# Side-chain changes in a nanobody designed against a Paenibacillus YD repeat-containing protein

The target was a YD repeat-containing protein from Paenibacillus, possibly a single domain of it.

Target sequence: MVKATGEGKTVTYSYNGDGLLYERTEGEQTIRYYYDEEAKLMAEAIVTSGKAELTYVYIYDLYGQL

Starting nanobody, numbered sequentially along the chain: EVQLVESGGGLVQAGESLRLSCAASGSTFDIDFTGWYRQPPGKQREGVAAISLSSRTFYAESVKGRFAISKANAKNTVYLQMNSLRPEDTAVYYCKVFQGPNSYWGQGTQVTVSS

This is the structural model for those sequences.
């Protein structure tokens, strides 16, 4: 867990076992990141009380359209 | 740990439909989302569709309007309804679940669409 504070807010980071960013928390909002086996970003979610709600999914057939 | 079993694949003619199932078992309480992927012959595995915990759906452009992802939470099962199938949809179809920092694949089901 890495903590950084600047300009009146605190941001915390956590990383998965592969060293990729797993969660980023700023204030009360937590964003969780998901990766494929090639370390490509596949999705993002907002986490509330341990429950993830997907906000973006990167489906590679749509890569040039997103 | 989550175990996934795909079913519903087979040989069909172009224009026909198939419905794939992905049944999950094991520690399924905290699955964040489930995706369908496919690997066409001689090509890399590619994303097809995904469904979130809240049932929000996402599709590859190549399948929009033809494929529909859905789920039955009481059965821990995610479905892929594939309509208007084309020979280009021929692939091994896999489901994948994401559970926190972990993810799990099924073993795949073959879909073959002949002209």
């Amino acid at each position: 867990m890495v903590k950084a504070t600047g300009e009146g807010k605190t941001v915390t980071y956590s990383y998965n076992g592969d060293g990729l960013l797993y969660e980023r928390t700023e204030g009360e909002q937590t964003i969780r990141y998901y990766y494929d086996e090639e370390a490509k970003l596949m999705a993002e979610a907002i986490v509330t009380s341990g429950k993830a709600e997907l906000t973006y999914v990167y489906i590679y057939d749509l890569y040039g359209q997103l | 740990e989550v175990q996934l079993v795909e079913s519903g694949g087979g040989l069909v003619q172009a224009g026909e439909s198939l419905r794939l199932s992905c049944a999950a078992s094991g520690s399924t309480f905290d699955i964040d989302f489930t995706g369908w992927y496919r690997q066409p012959p001689g090509k890399q595995r590619e994303g097809v569709a995904a469904i979130s915990l809240s049932s929000r759906t996402f599709y590859a452009e190549s399948v929009k309007g033809r494929f529909a992802i859905s789920k039955a939470n009481a059965k821990n099962t995610v479905y892929l309804q594939m309509n208007s199938l084309r020979p280009e949809d021929t692939a091994v179809y896999y489901c994948k679940v994401f559970q926190g920092p972990n993810s799990y694949w099924g073993q795949g089901t073959q879909v073959t669409v002949s002209s």

All structures and binding outcomes described here were computed, and none was measured.

## 1. F33->L

The first change shortened F33 in CDR1, which rested against target Y34, A43 and L54. Predicted affinity worsened sharply with F33->L, and the parent sequence was retained. The variant could not be placed reliably on the target, suggesting that this hydrophobic patch needed the broad aromatic ring.

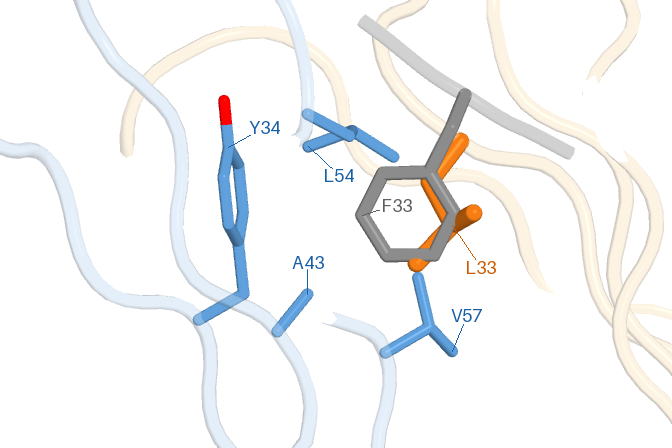
F33->L, with the old side chain in gray, the new one in orange and target Y34, A43, L54 and V57 in blue. Throughout, dashed lines are the polar contacts of just the one model drawn; some don't hold up in repeat predictions, and the text doesn't count them.

## 2. A50->I

A50 in CDR2 only grazed target V57. A50->I probably improved binding, according to the model, and entered the parent sequence. Isoleucine made light contact with target M42, L54 and V57, although binder F58 lost its packing against L54. The larger side chain presumably filled hydrophobic space that alanine had left open.

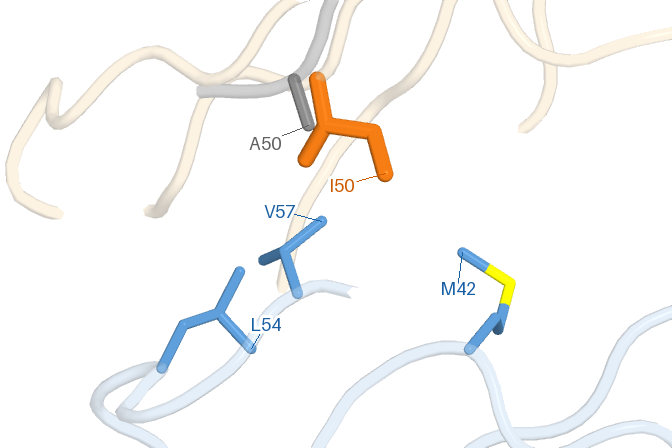
A50->I beside target M42, L54 and V57.

## 3. D32->E

D32 in CDR1 formed a salt bridge with target R32, hydrogen-bonded to Y34 and lay against Y34 and A52. The D32->E variant showed a loss in computed affinity and was set aside. Glutamate kept both polar interactions but lost A52, while framework residues P40 and E46 gained contact with target L62. Since the charge was conserved, the extra methylene likely fitted the site less well.

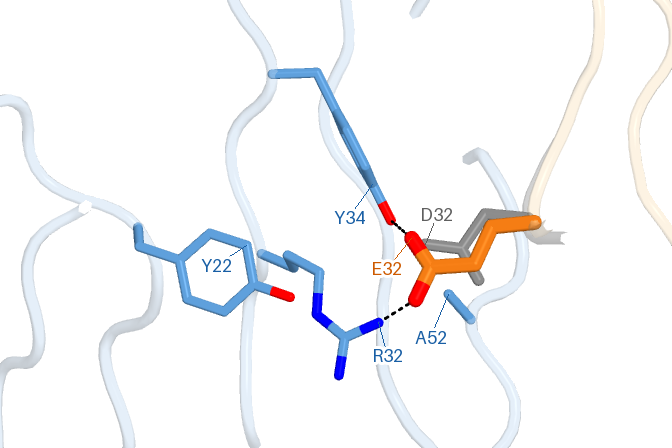
D32->E with target Y22, R32, Y34 and A52.

## 4. G100->E

G100 in CDR3 lay just within reach of target Y22, R32 and Y34. With G100->E, predicted binding fell below that of the parent sequence, which was kept. Glutamate hydrogen-bonded to Y22 and packed against Y22 and R32. Binder F58 regained target L54, but binder P101 lost Y22, so the new side chain may have displaced its neighbour in the loop.

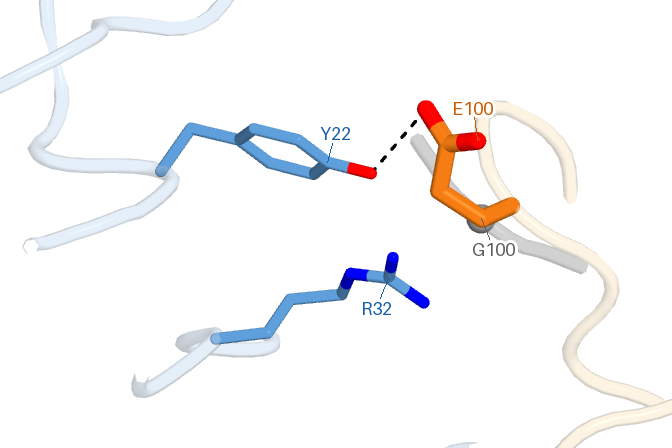
G100->E near target Y22 and R32.

## 5. G100->Y

The same lightly contacting glycine was next replaced by an aromatic residue. The model indicated that G100->Y weakened the interface, and glycine stayed. Tyrosine lay against target Y22 and R32, and binder Y37, E46 and I50 gained contacts with target M42, L62 and V57, respectively. Binder F33, however, lost M42. Accommodating the ring may have shifted the binder at a cost the new contacts did not repay.

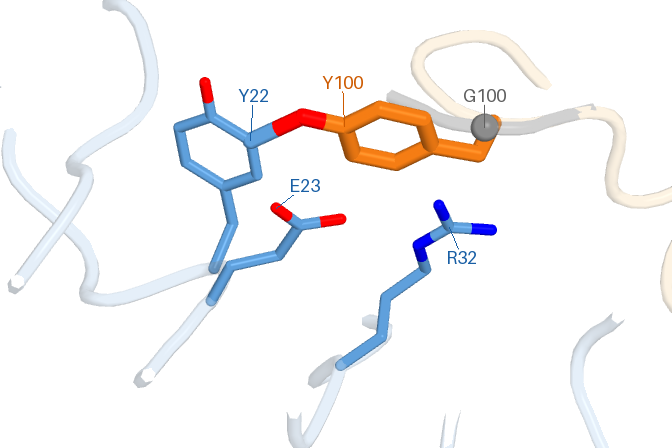
G100->Y with target Y22, E23 and R32.

## 6. F58->Y and F98->W

F58 in CDR2 contacted target V57, while F98 in CDR3 covered target Y34 and M42. Predicted affinity improved with F58->Y and F98->W, and both were carried forward. Each new ring kept the same partners, so the contacts did not explain the gain. The larger indole might have covered its patch more fully, but this variant did not separate the two changes.

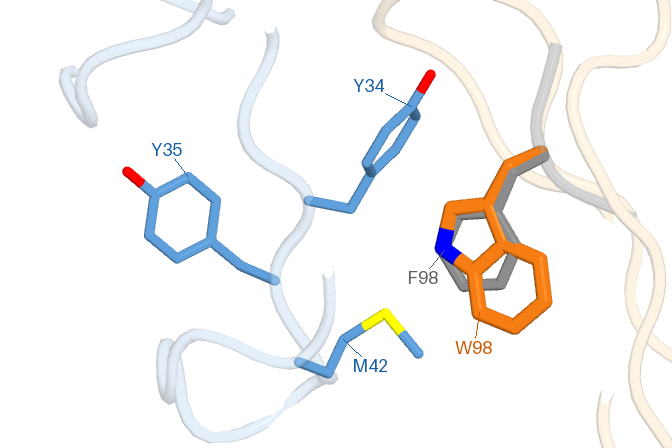
F98->W against target Y34, Y35 and M42.

## 7. L53->T and W98->F

L53 in CDR2 leaned on target K51, and binder W98 on target Y34 and M42. Together, L53->T and W98->F were expected to impair binding, and neither was kept. Threonine only brushed target A52, whereas phenylalanine retained Y34 and M42. The lost K51 contact, the smaller ring or both could have been responsible.

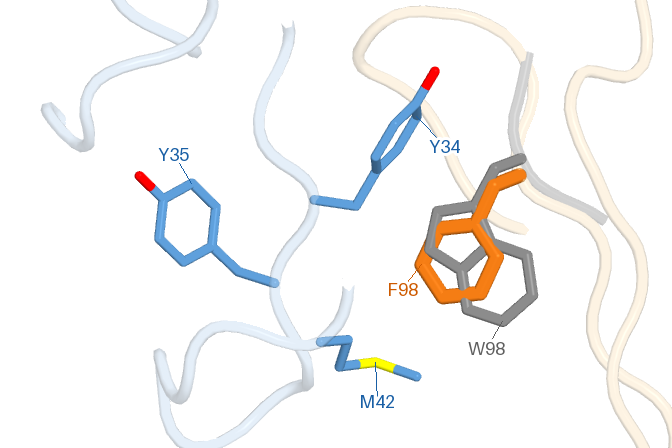
W98->F against target Y34, Y35 and M42.

## 8. G100->L

This variant placed an aliphatic side chain at G100, which still skimmed target Y22, R32 and Y34. Assessed against the target, G100->L lost predicted affinity and was dropped. Leucine packed against those same residues, and binder P101 reached target N16. Acidic, aromatic and aliphatic replacements had now all added contacts yet fared worse, suggesting that the loop relied on glycine's small size or backbone freedom.

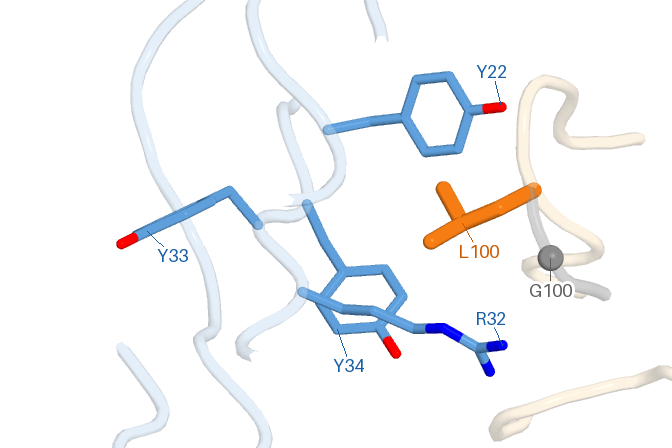
G100->L among target Y22, R32, Y33 and Y34.

## 9. S54->N

S54 in CDR2 hydrogen-bonded to target E53. With S54->N on the binder, modelled binding was down relative to the parent sequence, so serine remained. Asparagine stayed marginally in contact with E53 but formed no hydrogen bond. Its amide can donate one, but probably sat at a less suitable distance or angle than the short hydroxyl.

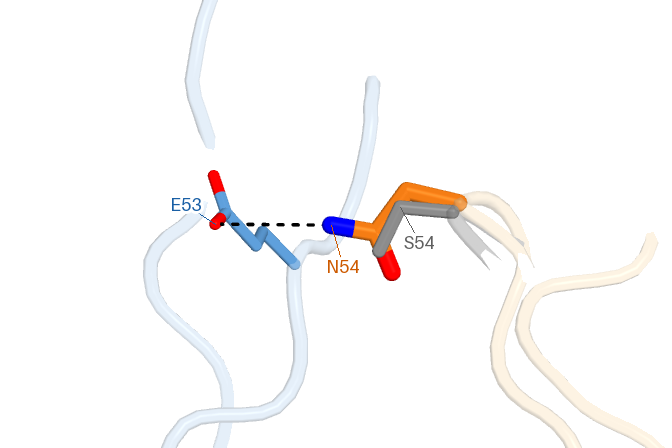
S54->N beside target E53.

## 10. K96->Y

K96 in CDR3 formed a salt bridge with target E37. In the model, K96->Y weakened the interface, and it was not adopted. Tyrosine settled against target M42 instead, and binder E46 lost its contact with target L62. Hydrophobic packing apparently did not compensate for the missing charge pair.

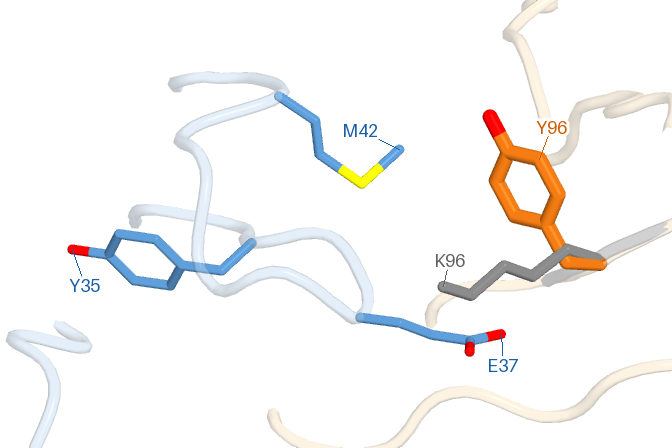
K96->Y with target Y35, E37 and M42.

## 11. D32->L and P101->F

Binder D32 engaged target R32, Y34 and A52, and P101 in CDR3 rested on target Y22. Computed affinity worsened greatly with D32->L and P101->F, and both were discarded. No dependable binding arrangement emerged. Leucine could not reproduce aspartate's polar bonds, and removing proline may have loosened CDR3, but their separate effects remained unknown.

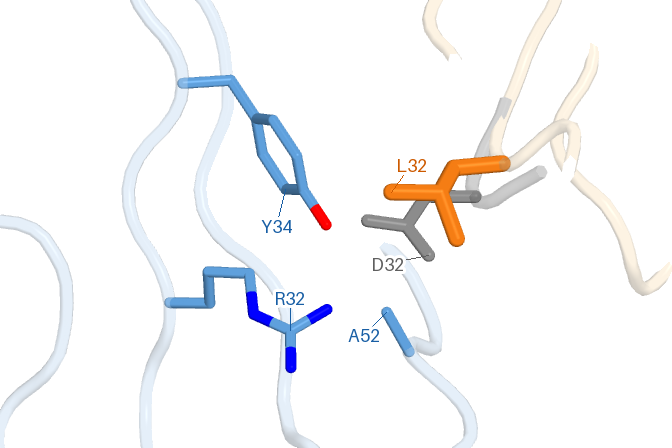
D32->L with target R32, Y34 and A52.

## 12. I50->A

I50, then in light contact with target M42, L54, V57 and I59, was returned to alanine. I50->A was predicted to impair binding severely, and isoleucine was retained. Alanine made no persistent contact with the target. This agreed with variant 2 and suggested that individually slight hydrophobic contacts could matter considerably in sum.

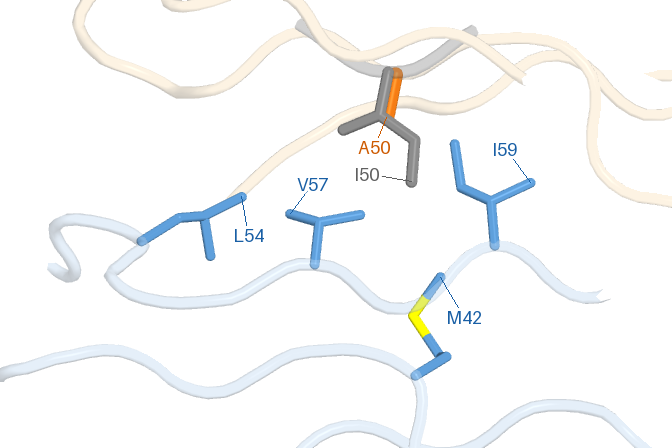
I50->A facing target M42, L54, V57 and I59.

## 13. L53->T and Y58->F

Within CDR2, L53 contacted target K51 and Y58 contacted target V57. The variant carrying L53->T and Y58->F showed essentially no change in predicted affinity, and the parent sequence stood. Threonine grazed target K51, A52 and E53, while phenylalanine lay against L54 and V57. Unless the changes offset each other, both were tolerated, which pointed tentatively to W98->F as the costly change in variant 7.

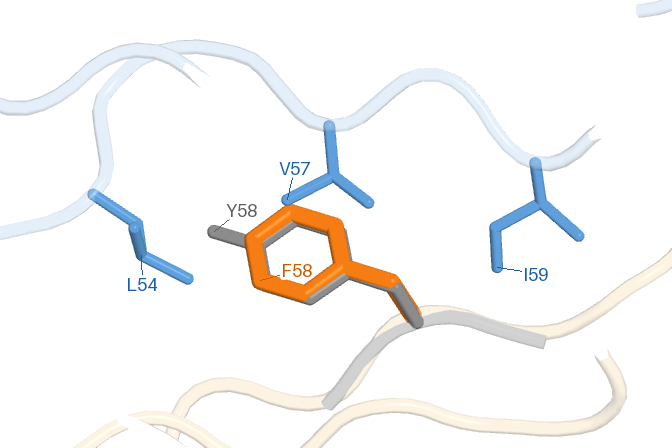
Y58->F near target L54, V57 and I59.

## 14. F33->I and Y58->M

Binder F33 spanned target Y34, M42, A43 and L54, and binder Y58 met target V57. With F33->I and Y58->M, computed binding fell far below that of the parent sequence, and neither was kept. Methionine preserved the V57 contact, but isoleucine lost M42 and A43. Binder K96 and W105 also lost their polar bonds to target E37, although binder W98 gained a hydrogen bond to the backbone of target Y35 and P101 reached target N16. The result was consistent with a need for the ring at position 33, though Y58->M may have contributed.

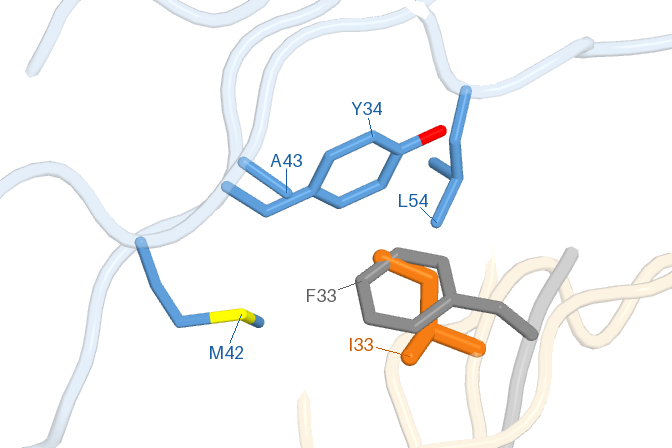
F33->I among target Y34, M42, A43 and L54.

## 15. I50->L

I50, loosely bordered by target M42, L54, V57 and I59, was exchanged for its isomer. The model gave a weaker interface for I50->L, so isoleucine stayed. Leucine pressed more closely on M42 and V57, but binder F33 lost target A43. Shape therefore seemed to matter alongside hydrophobicity, with the different branching perhaps unsettling F33.

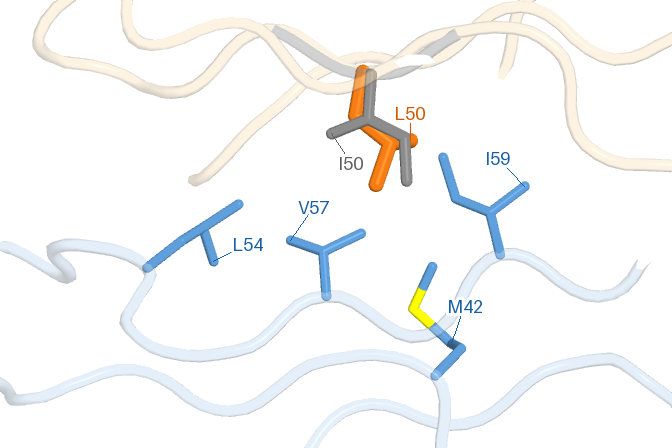
I50->L facing target M42, L54, V57 and I59.

## 16. S52->N and K96->R

S52 in CDR2 sat against target L54, and binder K96 paired with target E37. Predicted affinity worsened substantially with S52->N and K96->R, and both were dropped. Asparagine kept L54 and added a hydrogen bond to target E53. Arginine, despite its positive charge, made no salt bridge and only skimmed target Y35, D36 and E37. That loss was a plausible cause, as in variant 10, although S52->N could not be excluded.

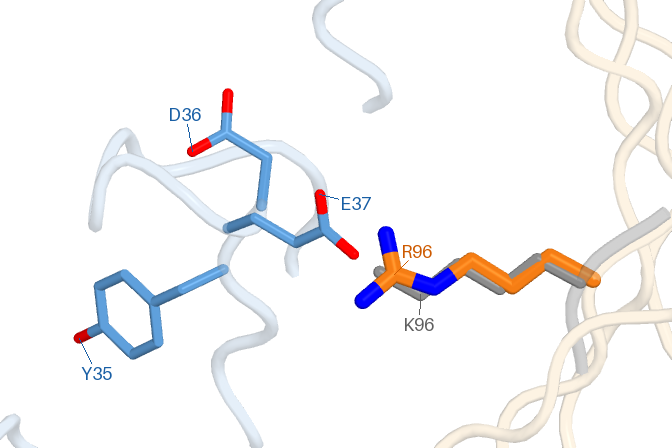
K96->R beside target Y35, D36 and E37.

## 17. D32->Y and L53->V

This variant altered D32, the partner of target R32, Y34 and A52, together with L53, which adjoined target K51. D32->Y and L53->V were expected to impair binding greatly and were not retained. The complex was too uncertain for contacts to be assigned. As in variant 11, removing the acid opposite target R32 offered a likely explanation, but that change was not tested alone.

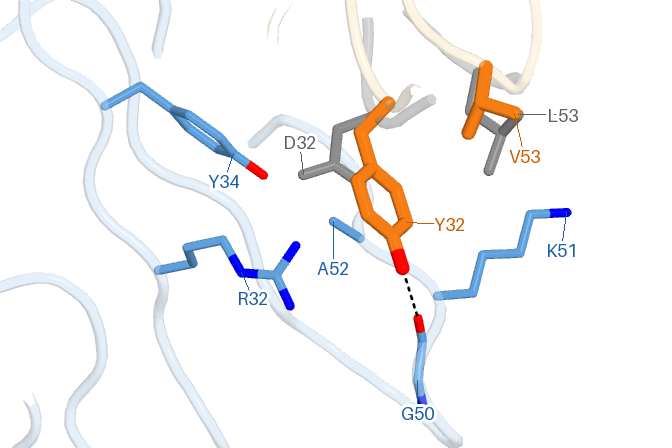
D32->Y and L53->V with target R32, Y34, G50, K51 and A52.

## 18. L53->R

L53, still resting on target K51, was replaced by arginine. The L53->R variant gained predicted affinity and became the parent sequence. Arginine preserved the K51 contact and added a hydrogen bond to the backbone of target A52. Its aliphatic stem probably stood in for leucine while its tip reached the backbone, despite the nearby positive lysine.

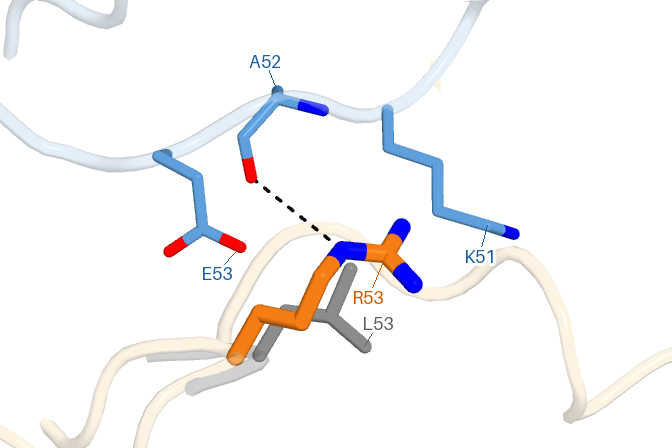
L53->R beside target K51, A52 and E53.

## The final design and the target's preferences

The best design was variant 18, which carried A50->I, L53->R, F58->Y and F98->W. Its predicted binding was far better than that of the starting nanobody, and its interface was modelled with moderate confidence.

Final sequence: EVQLVESGGGLVQAGESLRLSCAASGSTFDIDFTGWYRQPPGKQREGVAIISRSSRTYYAESVKGRFAISKANAKNTVYLQMNSLRPEDTAVYYCKVWQGPNSYWGQGTQVTVSS

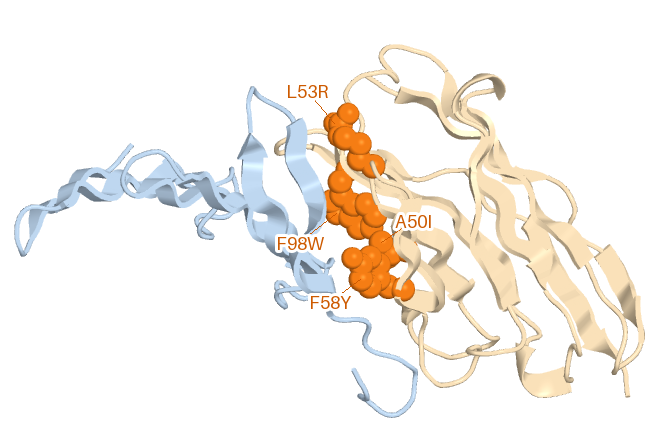
The final complex, with the target in pale blue, the binder in pale orange and the side chains that differ from the start as orange spheres.

The predictions favored a binder that covered the hydrophobic strand surface formed by target Y34, M42, A43, L54 and V57. This meant phenylalanine at binder position 33, isoleucine at 50 and probably tryptophan at 98, while either tyrosine or phenylalanine appeared acceptable at 58.

Around that surface, they favored polar side chains of the appropriate reach: aspartate at 32 for target R32 and Y34, lysine at 96 alongside framework W105 for target E37, serine at 54 for target E53, and arginine at 53 for the backbone of target A52.

The predictions argued against larger residues in place of binder G100, aliphatic replacements for F33, alanine or leucine at 50, and variants that gave up either salt bridge. Neither conserved chemistry nor added contacts ensured better computed binding, so each change was best judged together with what it disturbed elsewhere in the interface.